Side-chain replacements in a minibinder against archaeal translation initiation factor 5A

The target is translation initiation factor 5A from Archaea, with the sequence: MSVNYATLGDLKKGSYIVIDGEPCRIVEMSRAKTGKHGSAKAHVVAICVFSGQKKSLVAPVDTRVQIPVIEKRLGQVLADMGDMVQIMDLETYDTFEVEKPGGNEEEEQLAAKLQPGVTVEYWLIMGKPKIIRIRSSSS

The starting minibinder has the sequence: DKLKRQVETFAGVLAKATPEEQRKILKNNLEFAQSKAGKLAAEGKDEEAAKYYELARAIADQFAPPDQRDAIKFKIDSDLRDVLRRVAEKRRQ

This is the structural model for those sequences.
């Protein structure tokens, strides 16, 4: 399965949520009551993991929402292919291409360090791989 | 030389693997390189395809089992030759 379910009010800054079919990380979240007798509403601002797009959501705290299935894995960079890197999973030995991180200074600095031999942590986020951090330079 | 470093990285991975793991790693990487090259060639990107066929040939030459090596290399060399012929033809235009 590519998603699980949660109640919006149980999420917090740093949690992951699916918005418009895209996995996003919550960067701001606040709660406000609508009047003395209304149920609380959450205001969520999130950044989409793959697109970098900022999205917002306002809904009652008891709203059921989707959260992405995330699997954390280790891989080794086999080749720098320009916009992509070739990764081999260190447990399954499956080999595939992954887009280099980018879109902000932190991710571009990470991308510059992805050379052959480097071990990385990558996440399968709803089945799609994303390089998260370097675990060792050259092995 | 990018190809040499790529092959050295691959050799390092194989050196740490069991024989069963080595077979999986070899199979998966030969399949990746040949599949990627074939897709690029079908898109008309022959120079890029040649790079992946050269990678596949290098992997097969150094690491394929001796009883399979010649057959694997023959197929790769045939595909690479076709791609390089098209590259040479385009450069004459």
């Amino acid at each position: 399965m590519s998603v699980n379910y949660a109640t919006l009010g149980d999420l917090k800054k740093g949690s992951y949520i699916v918005i418009d079919g895209e996995p996003c990380r919550i960067v701001e979240m606040s709660r406000a009551k609508t009047g003395k007798h209304g149920s609380a509403k959450a205001h969520v601002v999130a950044i989409c993991v793959f697109s970098g797009q900022k999205k917002s959501l306002v809904a009652p705290v008891d709203t059921r929402v989707q959260i992405p299935v995330i699997e954390k894995r280790l891989g080794q960079v086999l080749a720098d292919m320009g916009d992509m890197v070739q990764i081999m999973d260190l447990e399954t030995y499956d080999t595939f291409e992954v887009e280099k991180p980018g879109g902000n200074e932190e991710e571009e600095q990470l991308a510059a360090k992805l050379q052959p031999g480097v071990t990385v942590e990558y996440w399968l986020i709803m089945g799609k791989p994303k390089i998260i951090r370097i675990r060792s330079s050259s092995s | 030389d990018k190809l040499k470093r790529q092959v050295e990285t691959f050799a390092g991975v194989l050196a740490k693997a069991t024989p069963e793991e080595q077979r999986k790693i070899l199979k998966n990487n030969l399949e990746f390189a040949q599949s990627k090259a074939g897709k690029l060639a079908a898109e008309g990107k022959d120079e890029e395809a040649a790079k992946y066929y050269e990678l596949a040939r290098a992997i097969a030459d150094q690491f394929a089992p001796p009883d399979q090596r010649d057959a694997i290399k023959f197929k790769i060399d045939s595909d690479l030759r076709d791609v390089l012929r098209r590259v040479a033809e385009k450069r004459r235009q």

All structures and binding effects described here, however plausible, are computed rather than measured.

The complex between the target and the binder bearing I25K is predicted to be looser than that of the starting design. Ile25, in the binder's second helix, rests against Met88 and Tyr93 on the target's strands, whereas the lysine mutant cannot be placed reliably on the target. A charged group is probably costly to bury against these largely nonpolar side chains. The starting design remains the running best.

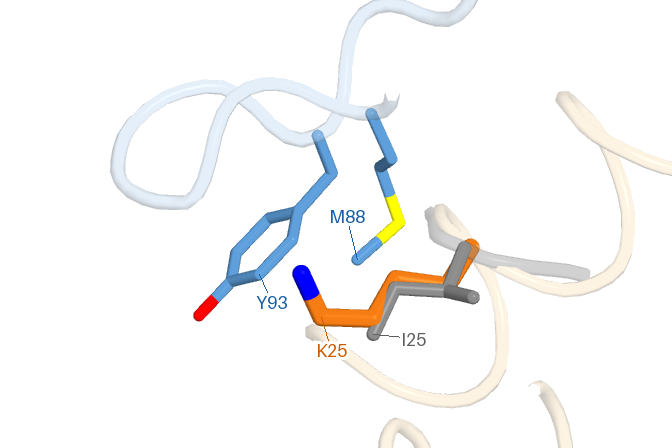
I25K overlaid on the starting pose, with the old side chain in gray, the new one in orange and target Met88 and Tyr93 in blue. Dashes in these pictures mark polar contacts in a single prediction; the text counts only contacts that most of the models share.

F32W appears to improve modelled binding to the target. Phe32, also in the second helix, lies against target Met81, Gln86, Thr95 and Glu97, and tryptophan keeps the same partners. The gain may therefore come from a broader ring covering the same surface more fully. This mutant becomes the running best.

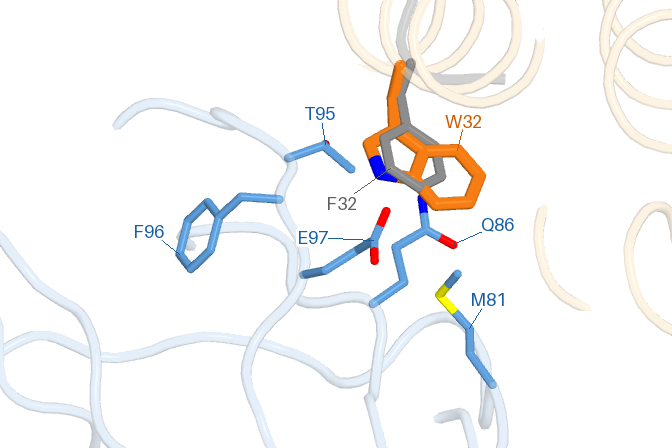
F32W among target Met81, Gln86, Thr95, Phe96 and Glu97.

The predicted change in binding for E21K is a decrease. Glu21, in the binder's second helix, both touches target Tyr93 and forms a hydrogen bond with it. Lysine retains the contact but loses the bond, plausibly because its ammonium group cannot accept a hydrogen bond from the tyrosine hydroxyl. Glu21 is kept.

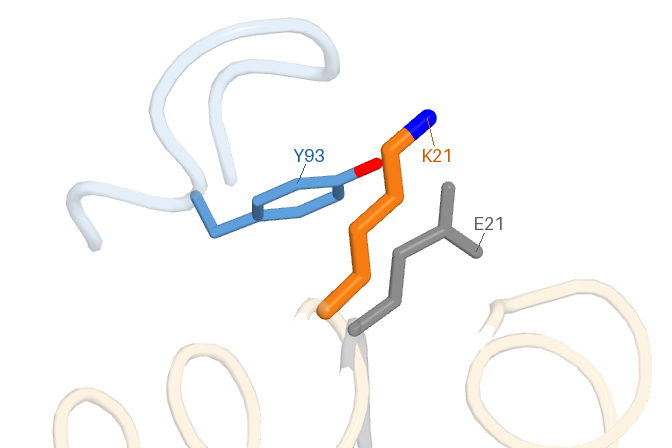
E21K beside target Tyr93.

Computed engagement of the target wanes in the V13I mutant. Val13, in the binder's first helix, sits against target Met88, while isoleucine meets target Gln76 instead. The shift suggests that even one extra carbon is hard to fit in the original arrangement, and valine stays.

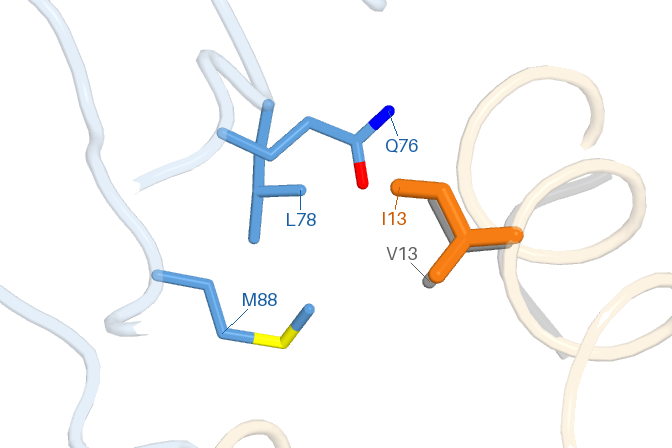
V13I with target Gln76, Leu78 and Met88.

Once W32T is made, the predicted interaction is severely undermined. The binder's tryptophan spans target Met81, Gln86, Thr95 and Glu97, and with threonine no dependable bound arrangement emerges. So short a side chain presumably leaves much of that surface uncovered. The running best keeps Trp32.

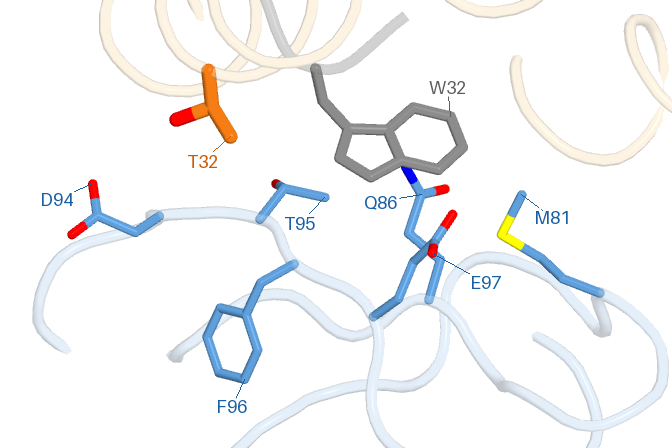
W32T with target Met81, Gln86 and the stretch from Asp94 to Glu97.

The binder bearing K24F is expected to form a looser complex than the running best does. Lys24, in the second helix, leans on target Tyr93. Although phenylalanine could in principle stack with a tyrosine, the mutant's position on the target is uncertain, which suggests that the flexible, charged lysine suits this site better. The replacement is dropped.

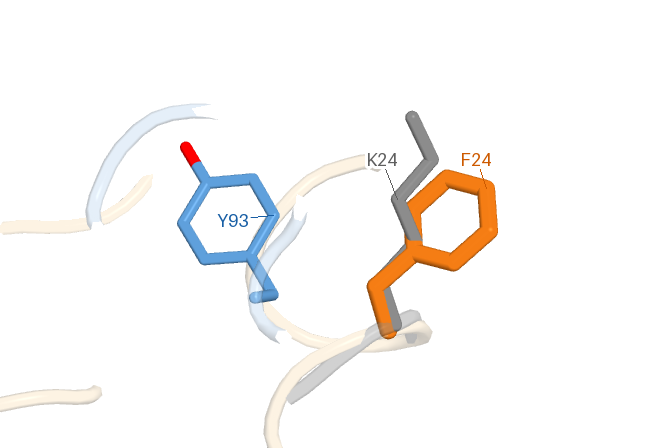
K24F next to target Tyr93.

A71E appears to have essentially no effect on predicted binding. Position 71 lies in the binder's fourth helix, where neither alanine nor glutamate makes lasting contact with the target, so the added charge probably has little to act on. The running best is unchanged.

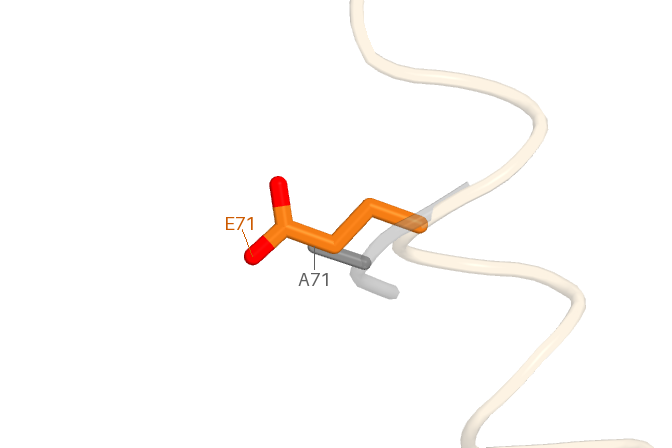
A71E, with no target residue near enough to be drawn.

For E21F, the computed change is a large decrease in binding. Phenylalanine has no polar group with which to reproduce the hydrogen bond from binder Glu21 to target Tyr93, and the mutant has no well-defined binding mode. An aromatic ring evidently does not make up for that polar contact, and glutamate is retained.

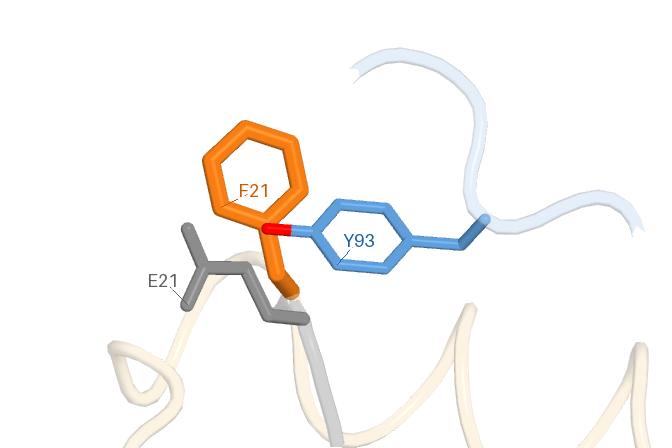
E21F alongside target Tyr93.

Predicted engagement of the target falls sharply with K24L. The binder's lysine lies against target Tyr93, but the leucine mutant yields no trustworthy complex. Together with the phenylalanine result, this implies that hydrophobicity alone is insufficient here, and that the reach or charge of lysine matters. Lys24 remains.

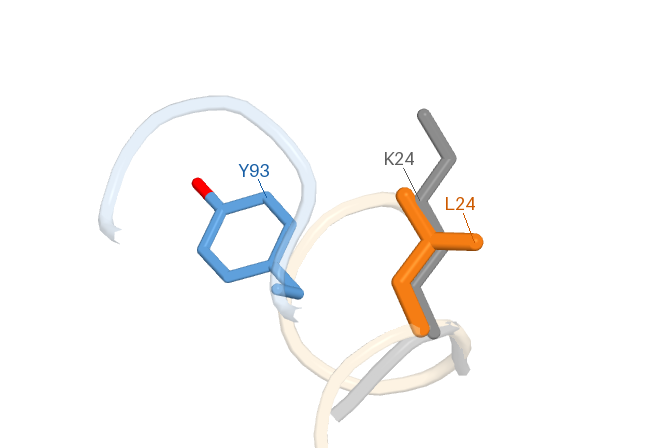
K24L superimposed on the pose of the running best, with target Tyr93.

With W32V in place, the modelled interaction is greatly weakened. How this mutant would sit on the target is unresolved, but valine seems too small to stretch from target Met81 and Gln86 to Thr95 and Glu97 as tryptophan does. Since nonpolar valine and polar threonine both fare badly, loss of the ring is the likelier cause than polarity. Tryptophan is again kept.

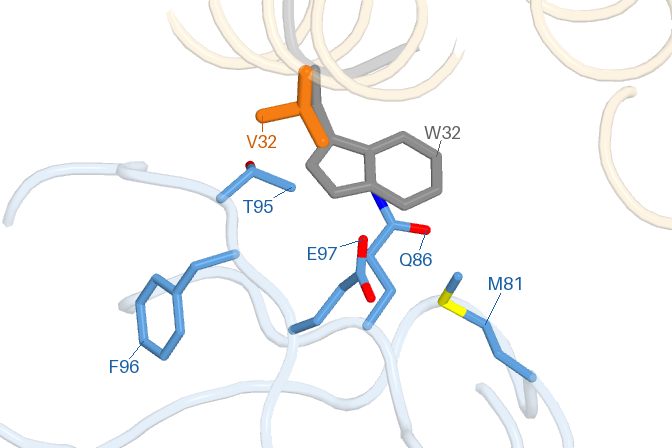
W32V overlaid on the pose of the running best, with target Met81, Gln86, Thr95, Phe96 and Glu97.

The complex formed by the Q6I mutant is predicted to be far looser than that of the running best. Gln6, in the binder's first helix, only grazes target Ala79, yet isoleucine leaves the binder without a credible placement. That marginal contact does not explain so large a loss. Glutamine stays.

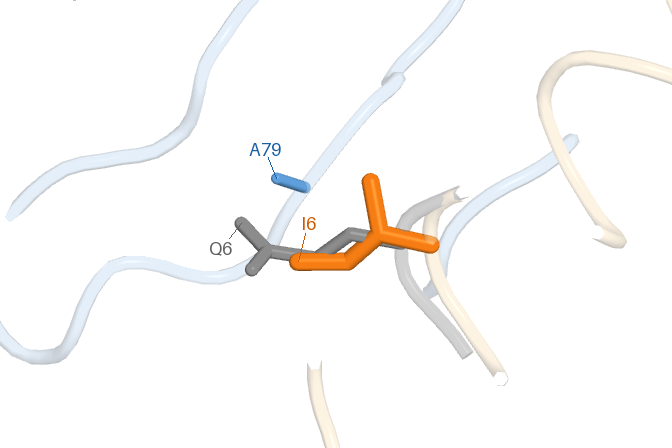
Q6I laid over the pose of the running best, near target Ala79.

E21D appears to leave computed binding about where it was. Aspartate, like the binder's glutamate, touches target Tyr93 and hydrogen-bonds to it, so a shorter side chain seems acceptable when the bond survives. With no clear gain, the running best keeps Glu21.

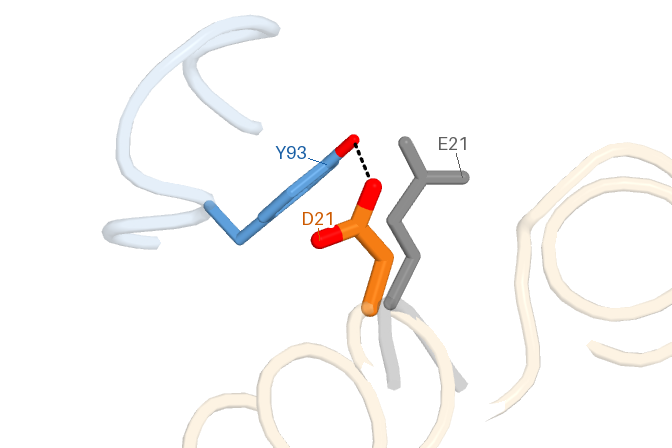
E21D and the neighbouring target Tyr93.

The predicted effect of K24W is a steep drop in binding. Tryptophan replaces the binder lysine that rests on target Tyr93, and no reliable complex results. The bulky ring may crowd the site, but the loss with the smaller leucine points to something lysine itself supplies, perhaps flexibility or a charged tip. The replacement is not carried forward.

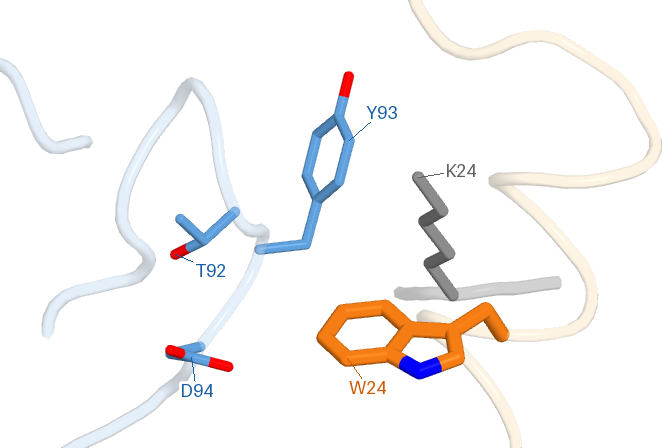
K24W with target Thr92, Tyr93 and Asp94.

Modelled engagement of the target declines greatly in the N28E mutant. Asn28, in the binder's second helix, hydrogen-bonds to the backbone of target Tyr93, whereas the mutant's bound geometry is undetermined. Glutamate is longer, charged and without an amide donor, any of which could spoil a bond to a relatively fixed strand backbone. Asparagine is retained.

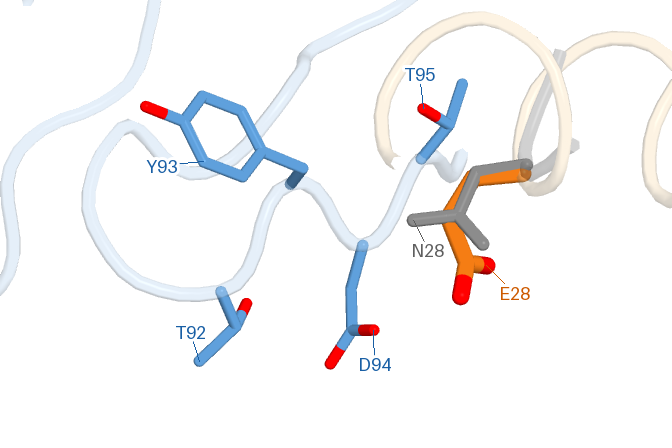
N28E superimposed on the pose of the running best, with target Thr92, Tyr93, Asp94 and Thr95.

Once V13M is made, the interaction is expected to weaken. The binder's valine contacts target Met88, and the methionine mutant cannot be positioned with any assurance. As with isoleucine, a larger hydrophobic side chain seems to fit less well than the compact original, so Val13 remains.

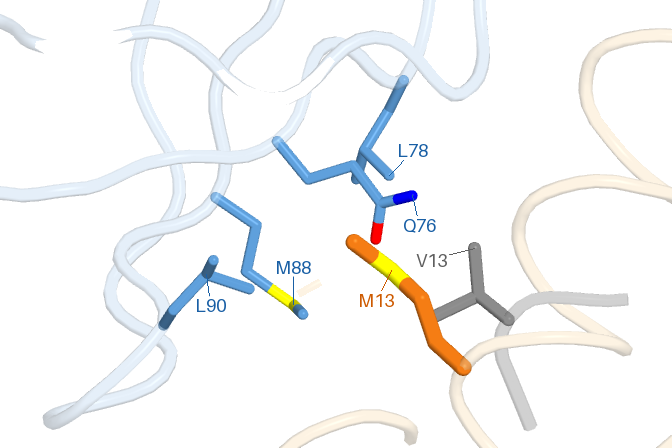
V13M among target Gln76, Leu78, Met88 and Leu90.

The binder bearing A33N is predicted to form a much tighter complex than the running best does. Ala33, in the second helix, has no persistent contact with the target, but asparagine hydrogen-bonds to target Gln86, a natural pairing because both amides can donate and accept. Contacts also shift elsewhere. Binder Lys2 now meets target Asp80, and binder Gln6 bonds to the Asp80 backbone and touches target Pro116. Meanwhile, binder Trp32 and Lys36 give up their packing against target Met81 and Glu97, respectively. The gain may thus reflect both the new bond and a resettling of the binder. This mutant becomes the running best.

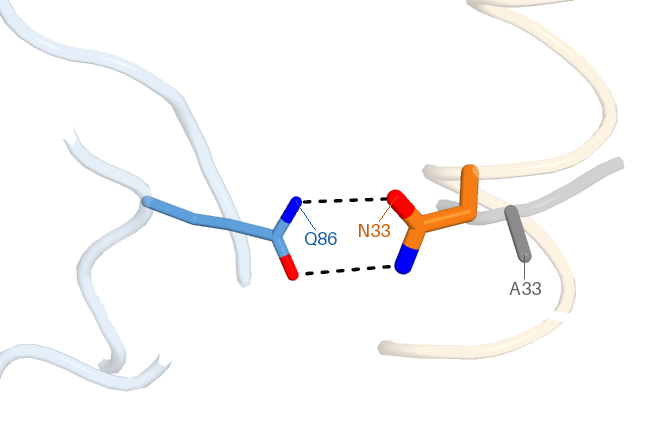
A33N opposite target Gln86.

E21Q appears to make no real difference to predicted binding. Glutamine preserves both the packing and the hydrogen bond that the binder's glutamate makes with target Tyr93, which suggests that the position needs a hydrogen-bond acceptor more than a negative charge. The running best stands.

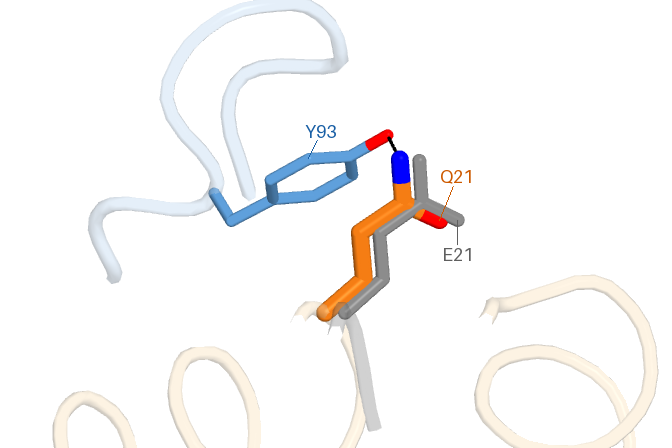
E21Q adjacent to target Tyr93.

The best design overall carries F32W/A33N and is predicted to bind far better than the starting design, through a confidently modelled interface. Its sequence is: DKLKRQVETFAGVLAKATPEEQRKILKNNLEWNQSKAGKLAAEGKDEEAAKYYELARAIADQFAPPDQRDAIKFKIDSDLRDVLRRVAEKRRQ

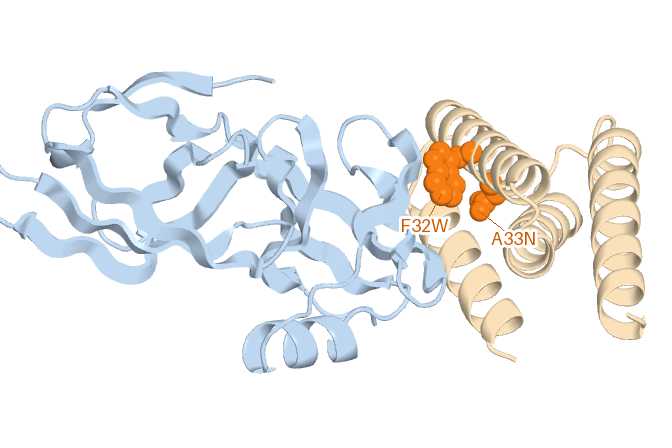
The whole final complex, with the target in pale blue, the binder in pale orange and the F32W/A33N side chains as orange spheres.

The predictions favor a binder whose second helix meets the target's strands with a mixture of close packing and well-placed hydrogen bonds. Binder position 32 calls for a large aromatic side chain, with tryptophan the best of those tried, and in the final complex it covers target Gln86, Thr95, Phe96 and Glu97. Beside it, an asparagine at position 33 joins binder Asn29 in bonding to target Gln86. Around target Tyr93, the preferred binder residues are an acceptor at position 21 (glutamate, aspartate or glutamine), lysine at 24, nonpolar isoleucine at 25 and a backbone-bonding asparagine at 28. In the first helix, the predictions favor a compact valine at 13 against target Met88 and a glutamine at 6 near target Ala79 and Asp80.

Other contacts in the final model are not probed by replacement. They include the salt bridge from binder Lys36 and the hydrogen bond from binder Tyr52 to target Glu97, the packing of binder Tyr52 and Leu55 against target Met81, and that of binder Phe10 against target Leu78. The changes to avoid in the binder, as judged by predicted binding, are small side chains at 32, lysine or phenylalanine at 21, hydrophobic replacements at 24, isoleucine at 6, extra bulk at 13, and the introduction of lysine at 25 or glutamate at 28.